Interviewer: The target is bacterial cytidine deaminase: MNTAQLISEARQAQSKAYAPYSNFQVGAALLTASGKIYQGANIENSSFGLTVCAERNAVFKAVYDGERDLAAIAVCSSGSGYVYPCGACLQVLAEFSPQIRVIISNENDDFREYELKELLPQIFSL

The starting nanobody, numbered sequentially along its chain, is: QVQLQESGGGLVQAGGSLRLSCAASGTLFSSIAMGWYRQAPGKQREWVAGIASTGGTEYADFVKGRFTISRDNAKNTVFLQMNSLKPEDTAVYYCNRFYPGYHYDGDPWGKGTQVTVSS

Predicted starting complex, target first:
Amino acid sequence: MNTAQLISEARQAQSKAYAPYSNFQVGAALLTASGKIYQGANIENSSFGLTVCAERNAVFKAVYDGERDLAAIAVCSSGSGYVYPCGACLQVLAEFSPQIRVIISNENDDFREYELKELLPQIFSL
Amino acid sequence: QVQLQESGGGLVQAGGSLRLSCAASGTLFSSIAMGWYRQAPGKQREWVAGIASTGGTEYADFVKGRFTISRDNAKNTVFLQMNSLKPEDTAVYYCNRFYPGYHYDGDPWGKGTQVTVSS
């Protein structure tokens, strides 16, 4: 599984988003160490704090399946630019695989790749 | 591309009130969530309040009960009514599109509007 393929999986997941309050659809694709792929999309709530991000939806499915060693996650959105996971999603990823590669893509499937630890300062700057 | 113009800031005594406005253009305003953010000198920009396309609102704990976010979709405008102002509220205030659960770098920021609360 290469980066382009994982982004494509995230893009497929994006179409399943439930985002009536922001109209911002996010898709994620999680690759486990065993080579399995889990998709997720954001599911908004009218109380914004109850929104579950695409990454957490993907991770929760993988963990329920017994997959706890996470290799990479790709995230894309309905916007033209790059979407960055929030602190809650990063903390959930770190619980299982603090070395996970985080890939974010723009509308043209250009991408940026981070180690999880690089994004912790990005969270605090929000 | 969305363009944003914040206004309504100024100098006010503690306990006073201000109403900020944010005029938006170049977007489908009625279909997106909007938020207010602030940045005090030497600090990171922080979220203050958000309003859904459907009108539901949410507030940061430090302003809950004192500030009210609202929107006028006919005028493509978001407002922040700020009551019971404290010196700690001194900051440049910005509006922007709000993305629940995410940080998104695809939208430019306006110049903001300065709010200064004197003791």

Designer: All structures and outcomes here are computed predictions, and none is confirmed by experiment.

Interviewer: What happens with binder Glu58 to Asp in CDR2 and Tyr104 to Lys in CDR3?

Designer: The predicted effect is neutral, so the starting design remains our reference. Lys104 keeps the target's Ser80 and Val83 but gives up the ring's packing against Phe24, Gly79, Gly81 and Tyr82. Gains elsewhere, including a hydrogen bond from Asp58 to the target's Phe48 backbone, may compensate.

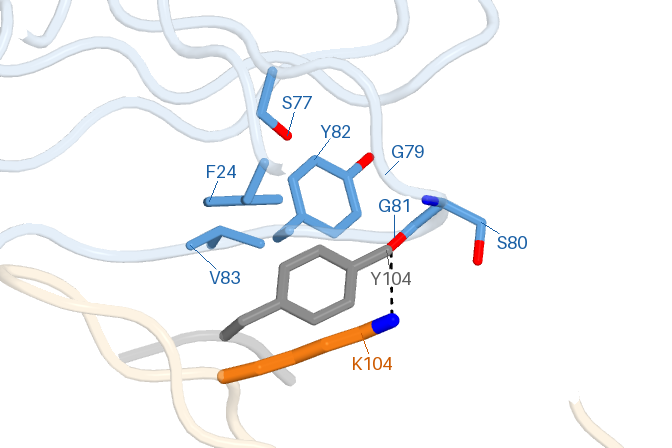
Binder Tyr104 to Lys, with the old side chain gray, the new one orange, and target residues including Phe24, Ser80 and Val83 blue. Each close-up shows one of several predicted models, with close polar atoms joined by dashes; the text counts only contacts that most of the models share.

Interviewer: And Gly56 to Val in CDR2, with Tyr104 to Met?

Designer: This candidate outperforms in silico and becomes the reference. Val56 reaches the target's Ser46, where glycine has no steady contact. Met104 loses tyrosine's hydrogen bonds but keeps all its packing partners, suggesting that nonpolar bulk suffices there. Either substitution could account for the gain.

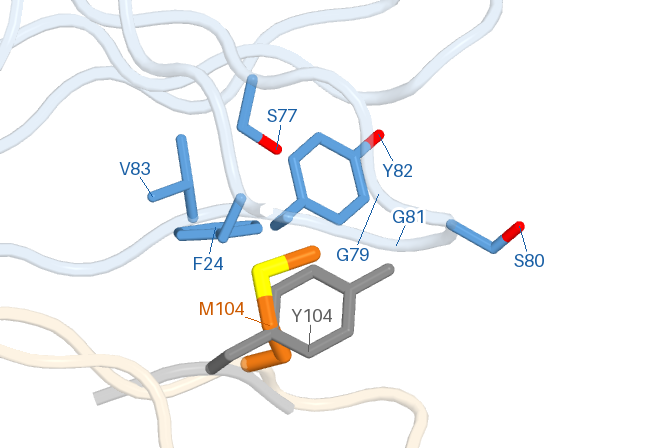
Binder Tyr104 to Met beside target Phe24, Gly79, Gly81, Tyr82 and Val83.

Interviewer: What about Tyr102 to Glu in CDR3?

Designer: It is predicted to destabilize the complex greatly. Tyr102 lies among the target's Phe24, Val26, Cys53, Val83 and Pro85, hydrogen bonding to Glu55 and the Ala54 backbone. With glutamate, the binder shifts and this position touches only target Cys86. A negative charge probably suits neither the nonpolar walls nor their acidic neighbor.

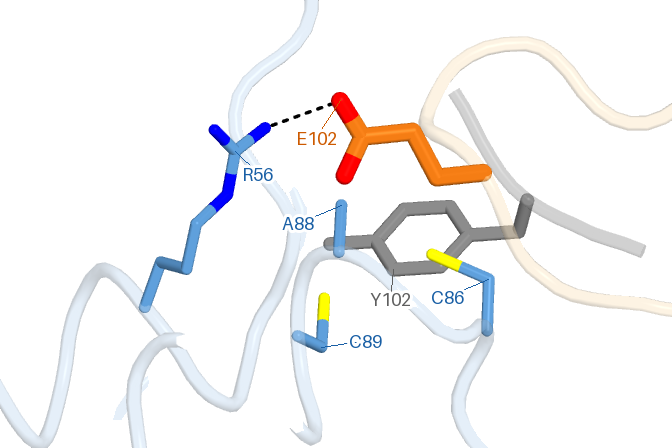
Binder Tyr102 to Glu, with the old binder overlaid on the new pose, near target Arg56, Cys86 and Cys89.

Interviewer: How does Ser31 to His in CDR1 fare with Tyr102 to Trp?

Designer: It underperforms by a wide margin in silico. His31 preserves the backbone hydrogen bond to target Asn23. Trp102 still bonds to the target's Glu55 and adds Asn42, but loses Pro85 and the Ala54 bond. The larger ring may fit poorly, though His31 could contribute.

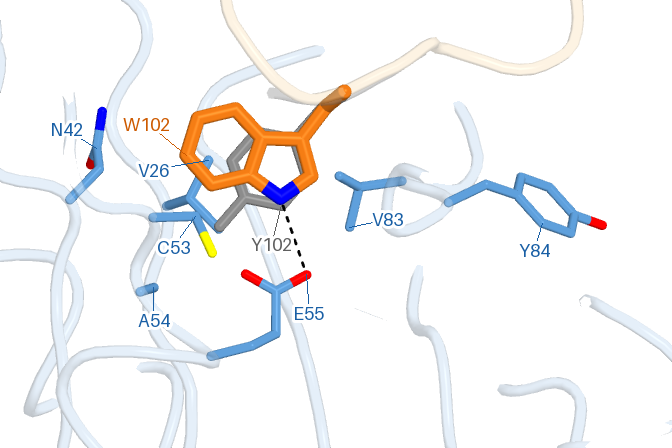
Binder Tyr102 to Trp among target Val26, Asn42, Ala54 and Glu55.

Interviewer: What comes of Glu58 to Ile with Gly101 to Trp in CDR3?

Designer: The prediction hardly moves, and the reference stays. Trp101 adds packing against the target's Gly49, Thr51 and Cys86, while Ile58 forfeits hydrogen bonds to the backbone of target Phe48 and Gly49. Gain and loss may cancel.

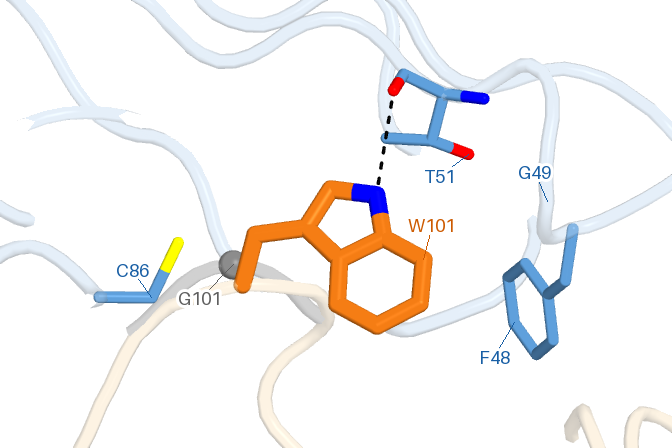
Binder Gly101 to Trp near target Gly49, Thr51 and Cys86.

Interviewer: And Glu58 to Asp alone?

Designer: It is expected to neither help nor hurt, and is not kept. The shorter acid still packs against target Phe48 and bonds to its backbone, but no longer reaches Ser47 or Gly49. Those contacts appear dispensable.

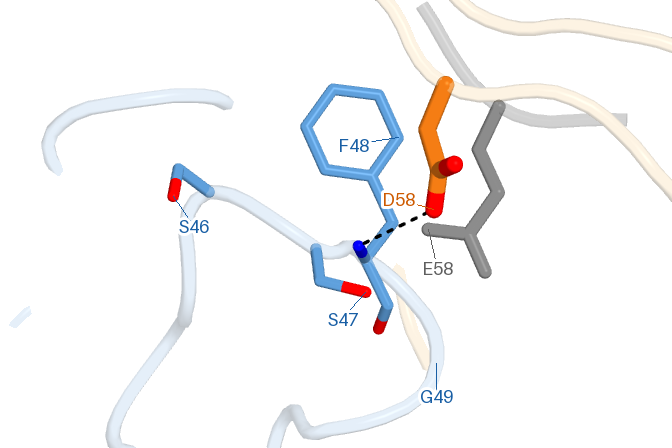
Binder Glu58 to Asp beside target Ser47, Phe48 and Gly49.

Interviewer: What does Pro100 to Phe in CDR3 do?

Designer: The predicted effect is positive, making this the reference. Proline touches the target's Ser22 and Phe48, and phenylalanine extends that to Tyr21, Glu44 and Thr51. The ring seems to fill spare room, outweighing the hydrogen bonds lost by binder Arg97 and Gly101.

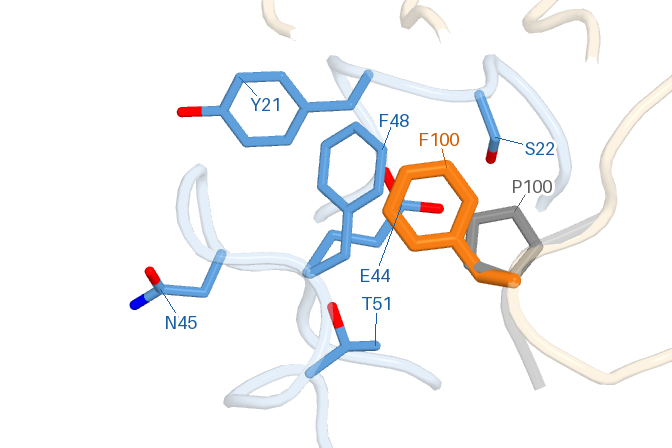
Binder Pro100 to Phe among target Tyr21, Ser22, Glu44, Phe48 and Thr51.

Interviewer: Staying in CDR3, what about Phe98 to Met with Phe100 to Leu?

Designer: That pair is expected to hurt. Met98 rests against target Phe48 as its predecessor does, but Leu100 loses the target's Tyr21 and Thr51. Its smaller surface is a plausible cause, although the two substitutions aren't separated.

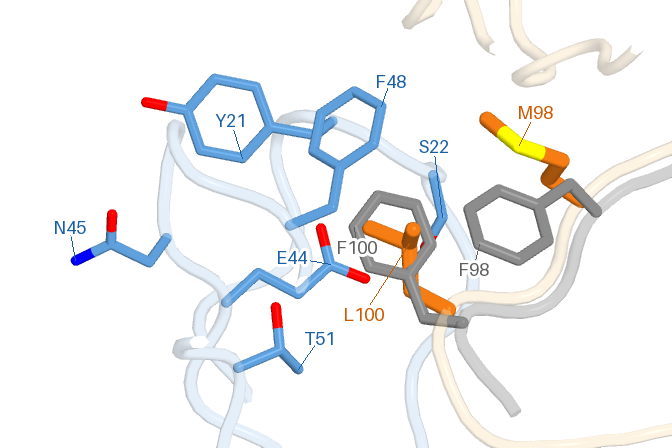
Binder Phe100 to Leu and Phe98 to Met near target Tyr21, Phe48 and Thr51.

Interviewer: And Ile51 to Asn in CDR2, with Gly101 to Lys?

Designer: The candidate underperforms in silico. Asn51 loses isoleucine's glancing contact with target Phe48. Lys101 packs against the target's Thr51, Cys53 and Cys86, but brings a positive charge close to Arg56. Since an earlier candidate tolerates tryptophan here, repulsion seems likelier than crowding, and Asn51 may also cost something.

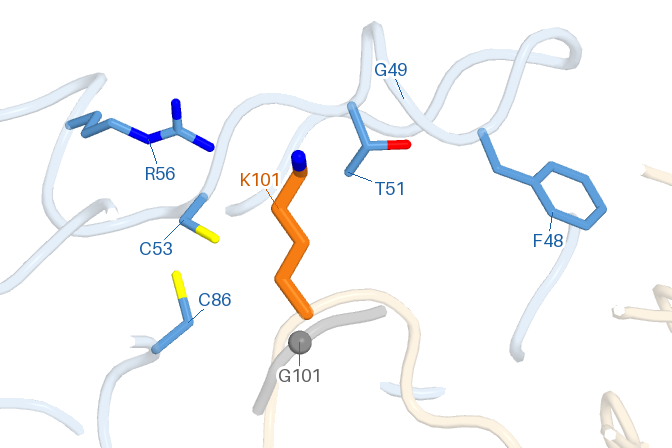
Binder Gly101 to Lys beside target Thr51, Cys53, Arg56 and Cys86.

Interviewer: How about Ser53 to Gly in CDR2, with Tyr102 to Phe?

Designer: The predicted effect is strongly negative. Both substitutions remove a hydroxyl. Phe102 keeps the ring's packing but loses the bonds to target Ala54 and Glu55, while Gly53 loses serine's side-chain bonds to the backbone of target Pro20 and Tyr21. These polar anchors probably matter, though their shares are unknown.

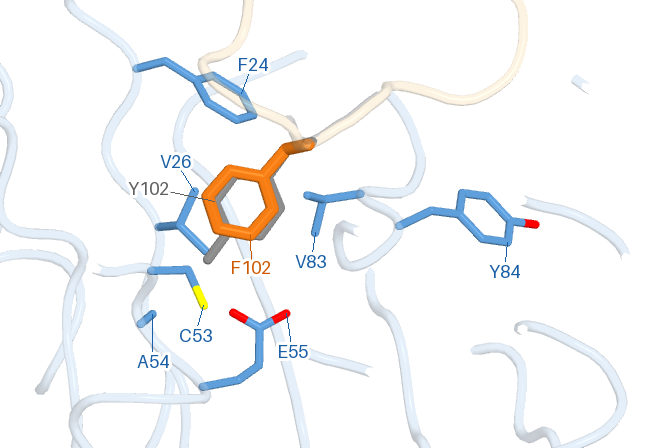
Binder Tyr102 to Phe among target Phe24, Val26, Ala54 and Glu55.

Interviewer: What follows from Phe100 to Leu with Tyr102 to His?

Designer: A large destabilization is predicted. Leu100 again misses the target's Tyr21 and Thr51. His102 retains a hydrogen bond to target Glu55, but loses the Ala54 bond and the packing against Glu55 and Pro85. Both replacements may be too small for their sites.

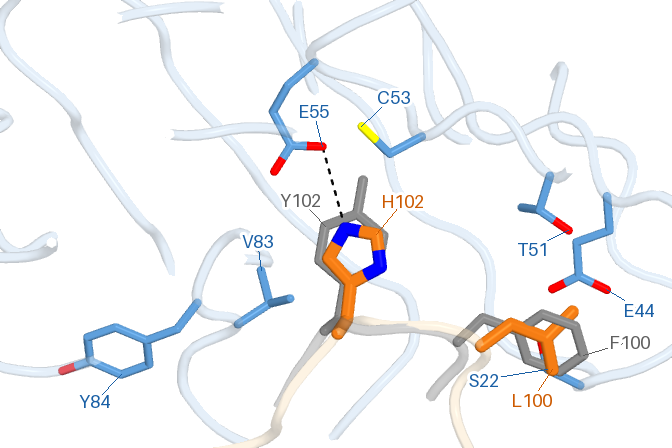
Binder Tyr102 to His and Phe100 to Leu near target Ser22, Thr51, Glu55 and Val83.

Interviewer: Within CDR2, what about Gly50 to Asn and Ala52 to Gly?

Designer: Together they are expected to hurt considerably. Ala52 packs against the target's Tyr21 and Phe48, whereas glycine only grazes Tyr21. Asn50 finds no steady partner, losing a faint contact with target Phe48. Binder Ser31, Ser53 and Val56 also lose contacts, so the loop may sit differently.

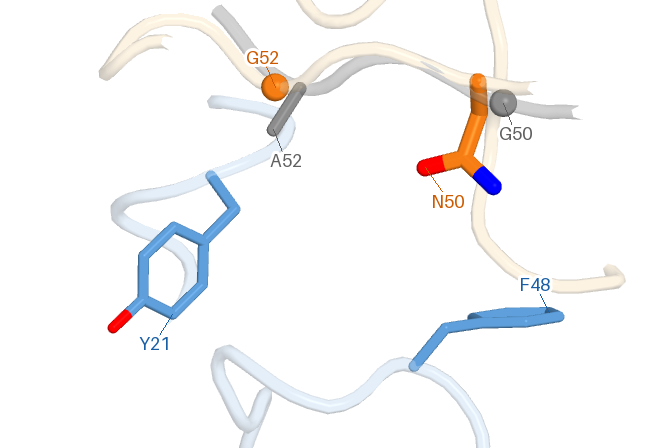
Binder Ala52 to Gly and Gly50 to Asn beside target Tyr21 and Phe48.

Interviewer: And Glu58 to Asp, paired with Asp105 to Glu in CDR3?

Designer: This is predicted to stabilize the complex, and both enter the reference. Like aspartate, Glu105 packs against the target's Tyr82 and Tyr84, bonds backbone to backbone with Tyr82, and forms a salt bridge with Arg112. Asp58 holds on to target Phe48, which the binder's framework Trp47 now touches too. Asp58's earlier neutrality hints at Glu105 or the combination, but the contacts don't clearly explain the gain.

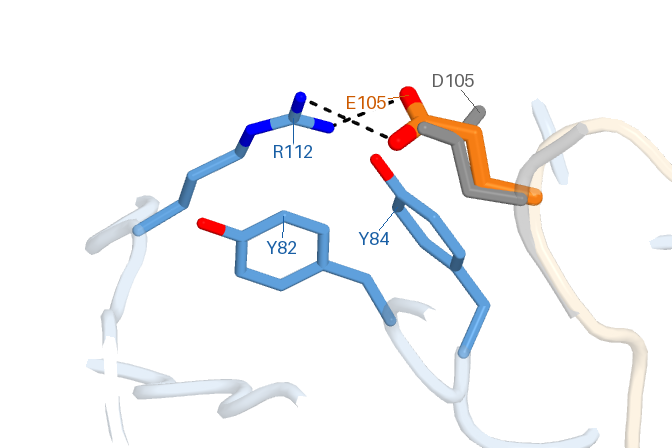
Binder Asp105 to Glu beside target Tyr82, Tyr84 and Arg112.

Interviewer: What happens with Ala52 to Tyr and Phe100 to Glu?

Designer: In silico, the candidate underperforms badly. Tyr52 adds the target's Ser46 and Phe48, but Glu100 loses target Tyr21, Ser22 and Glu44 while gaining a hydrogen bond to Thr51. An acid may be unwelcome near Glu44, and the bulky tyrosine could also disturb its neighbors.

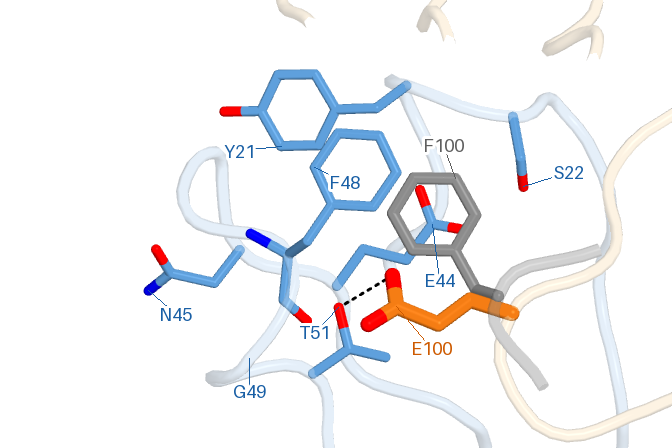
Binder Phe100 to Glu among target Tyr21, Glu44, Phe48 and Thr51.

Interviewer: And Phe98 to Tyr with Phe100 to Ile?

Designer: The predicted effect is negative. Tyr98 keeps the contact with target Phe48. Ile100 retains most of phenylalanine's partners but misses target Glu44, and binder Ser53 loses its side-chain bonds to target Pro20 and Tyr21. A branched chain may replace a flat ring poorly, though Tyr98 could share responsibility.

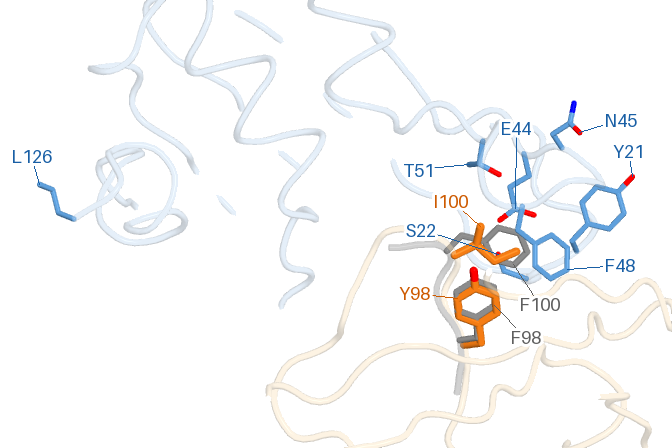
Binder Phe100 to Ile and Phe98 to Tyr near target Tyr21, Glu44 and Phe48.

Interviewer: Which design comes out best overall?

Designer: The one carrying Gly56 to Val, Glu58 to Asp, Pro100 to Phe, Tyr104 to Met and Asp105 to Glu. It far outperforms the start in silico, with a confidently predicted interface. Its sequence is: QVQLQESGGGLVQAGGSLRLSCAASGTLFSSIAMGWYRQAPGKQREWVAGIASTGVTDYADFVKGRFTISRDNAKNTVFLQMNSLKPEDTAVYYCNRFYFGYHMEGDPWGKGTQVTVSS

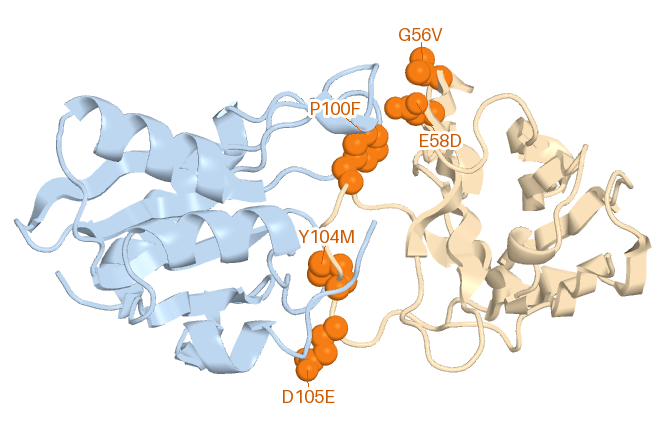
The whole final complex, with the target pale blue, the binder pale orange, and side chains that differ from the start as orange spheres.

Interviewer: So what does this target want from a binder?

Designer: The predictions favor two aromatic anchors in CDR3. Tyrosine at 102 combines nonpolar packing with hydrogen bonds to target Ala54 and Glu55, and every candidate replacing it fares far worse. Phenylalanine at 100 spans the target's Tyr21, Glu44, Phe48 and Thr51. Further along, methionine serves at 104 against target Phe24 and Val83, and an acid at 105 pairs with target Arg112.

In CDR2, they favor alanine at 52, a serine hydroxyl at 53, valine at 56 and aspartate at 58, all gathered around the target's Tyr21 and Phe48, although binder position 58 appears tolerant.

They disfavor an acid at 102 and, on the less certain evidence of paired substitutions, an acid or smaller aliphatic side chain at 100, a positive charge at 101 near target Arg56, and trimming binder position 52 or 53 to glycine.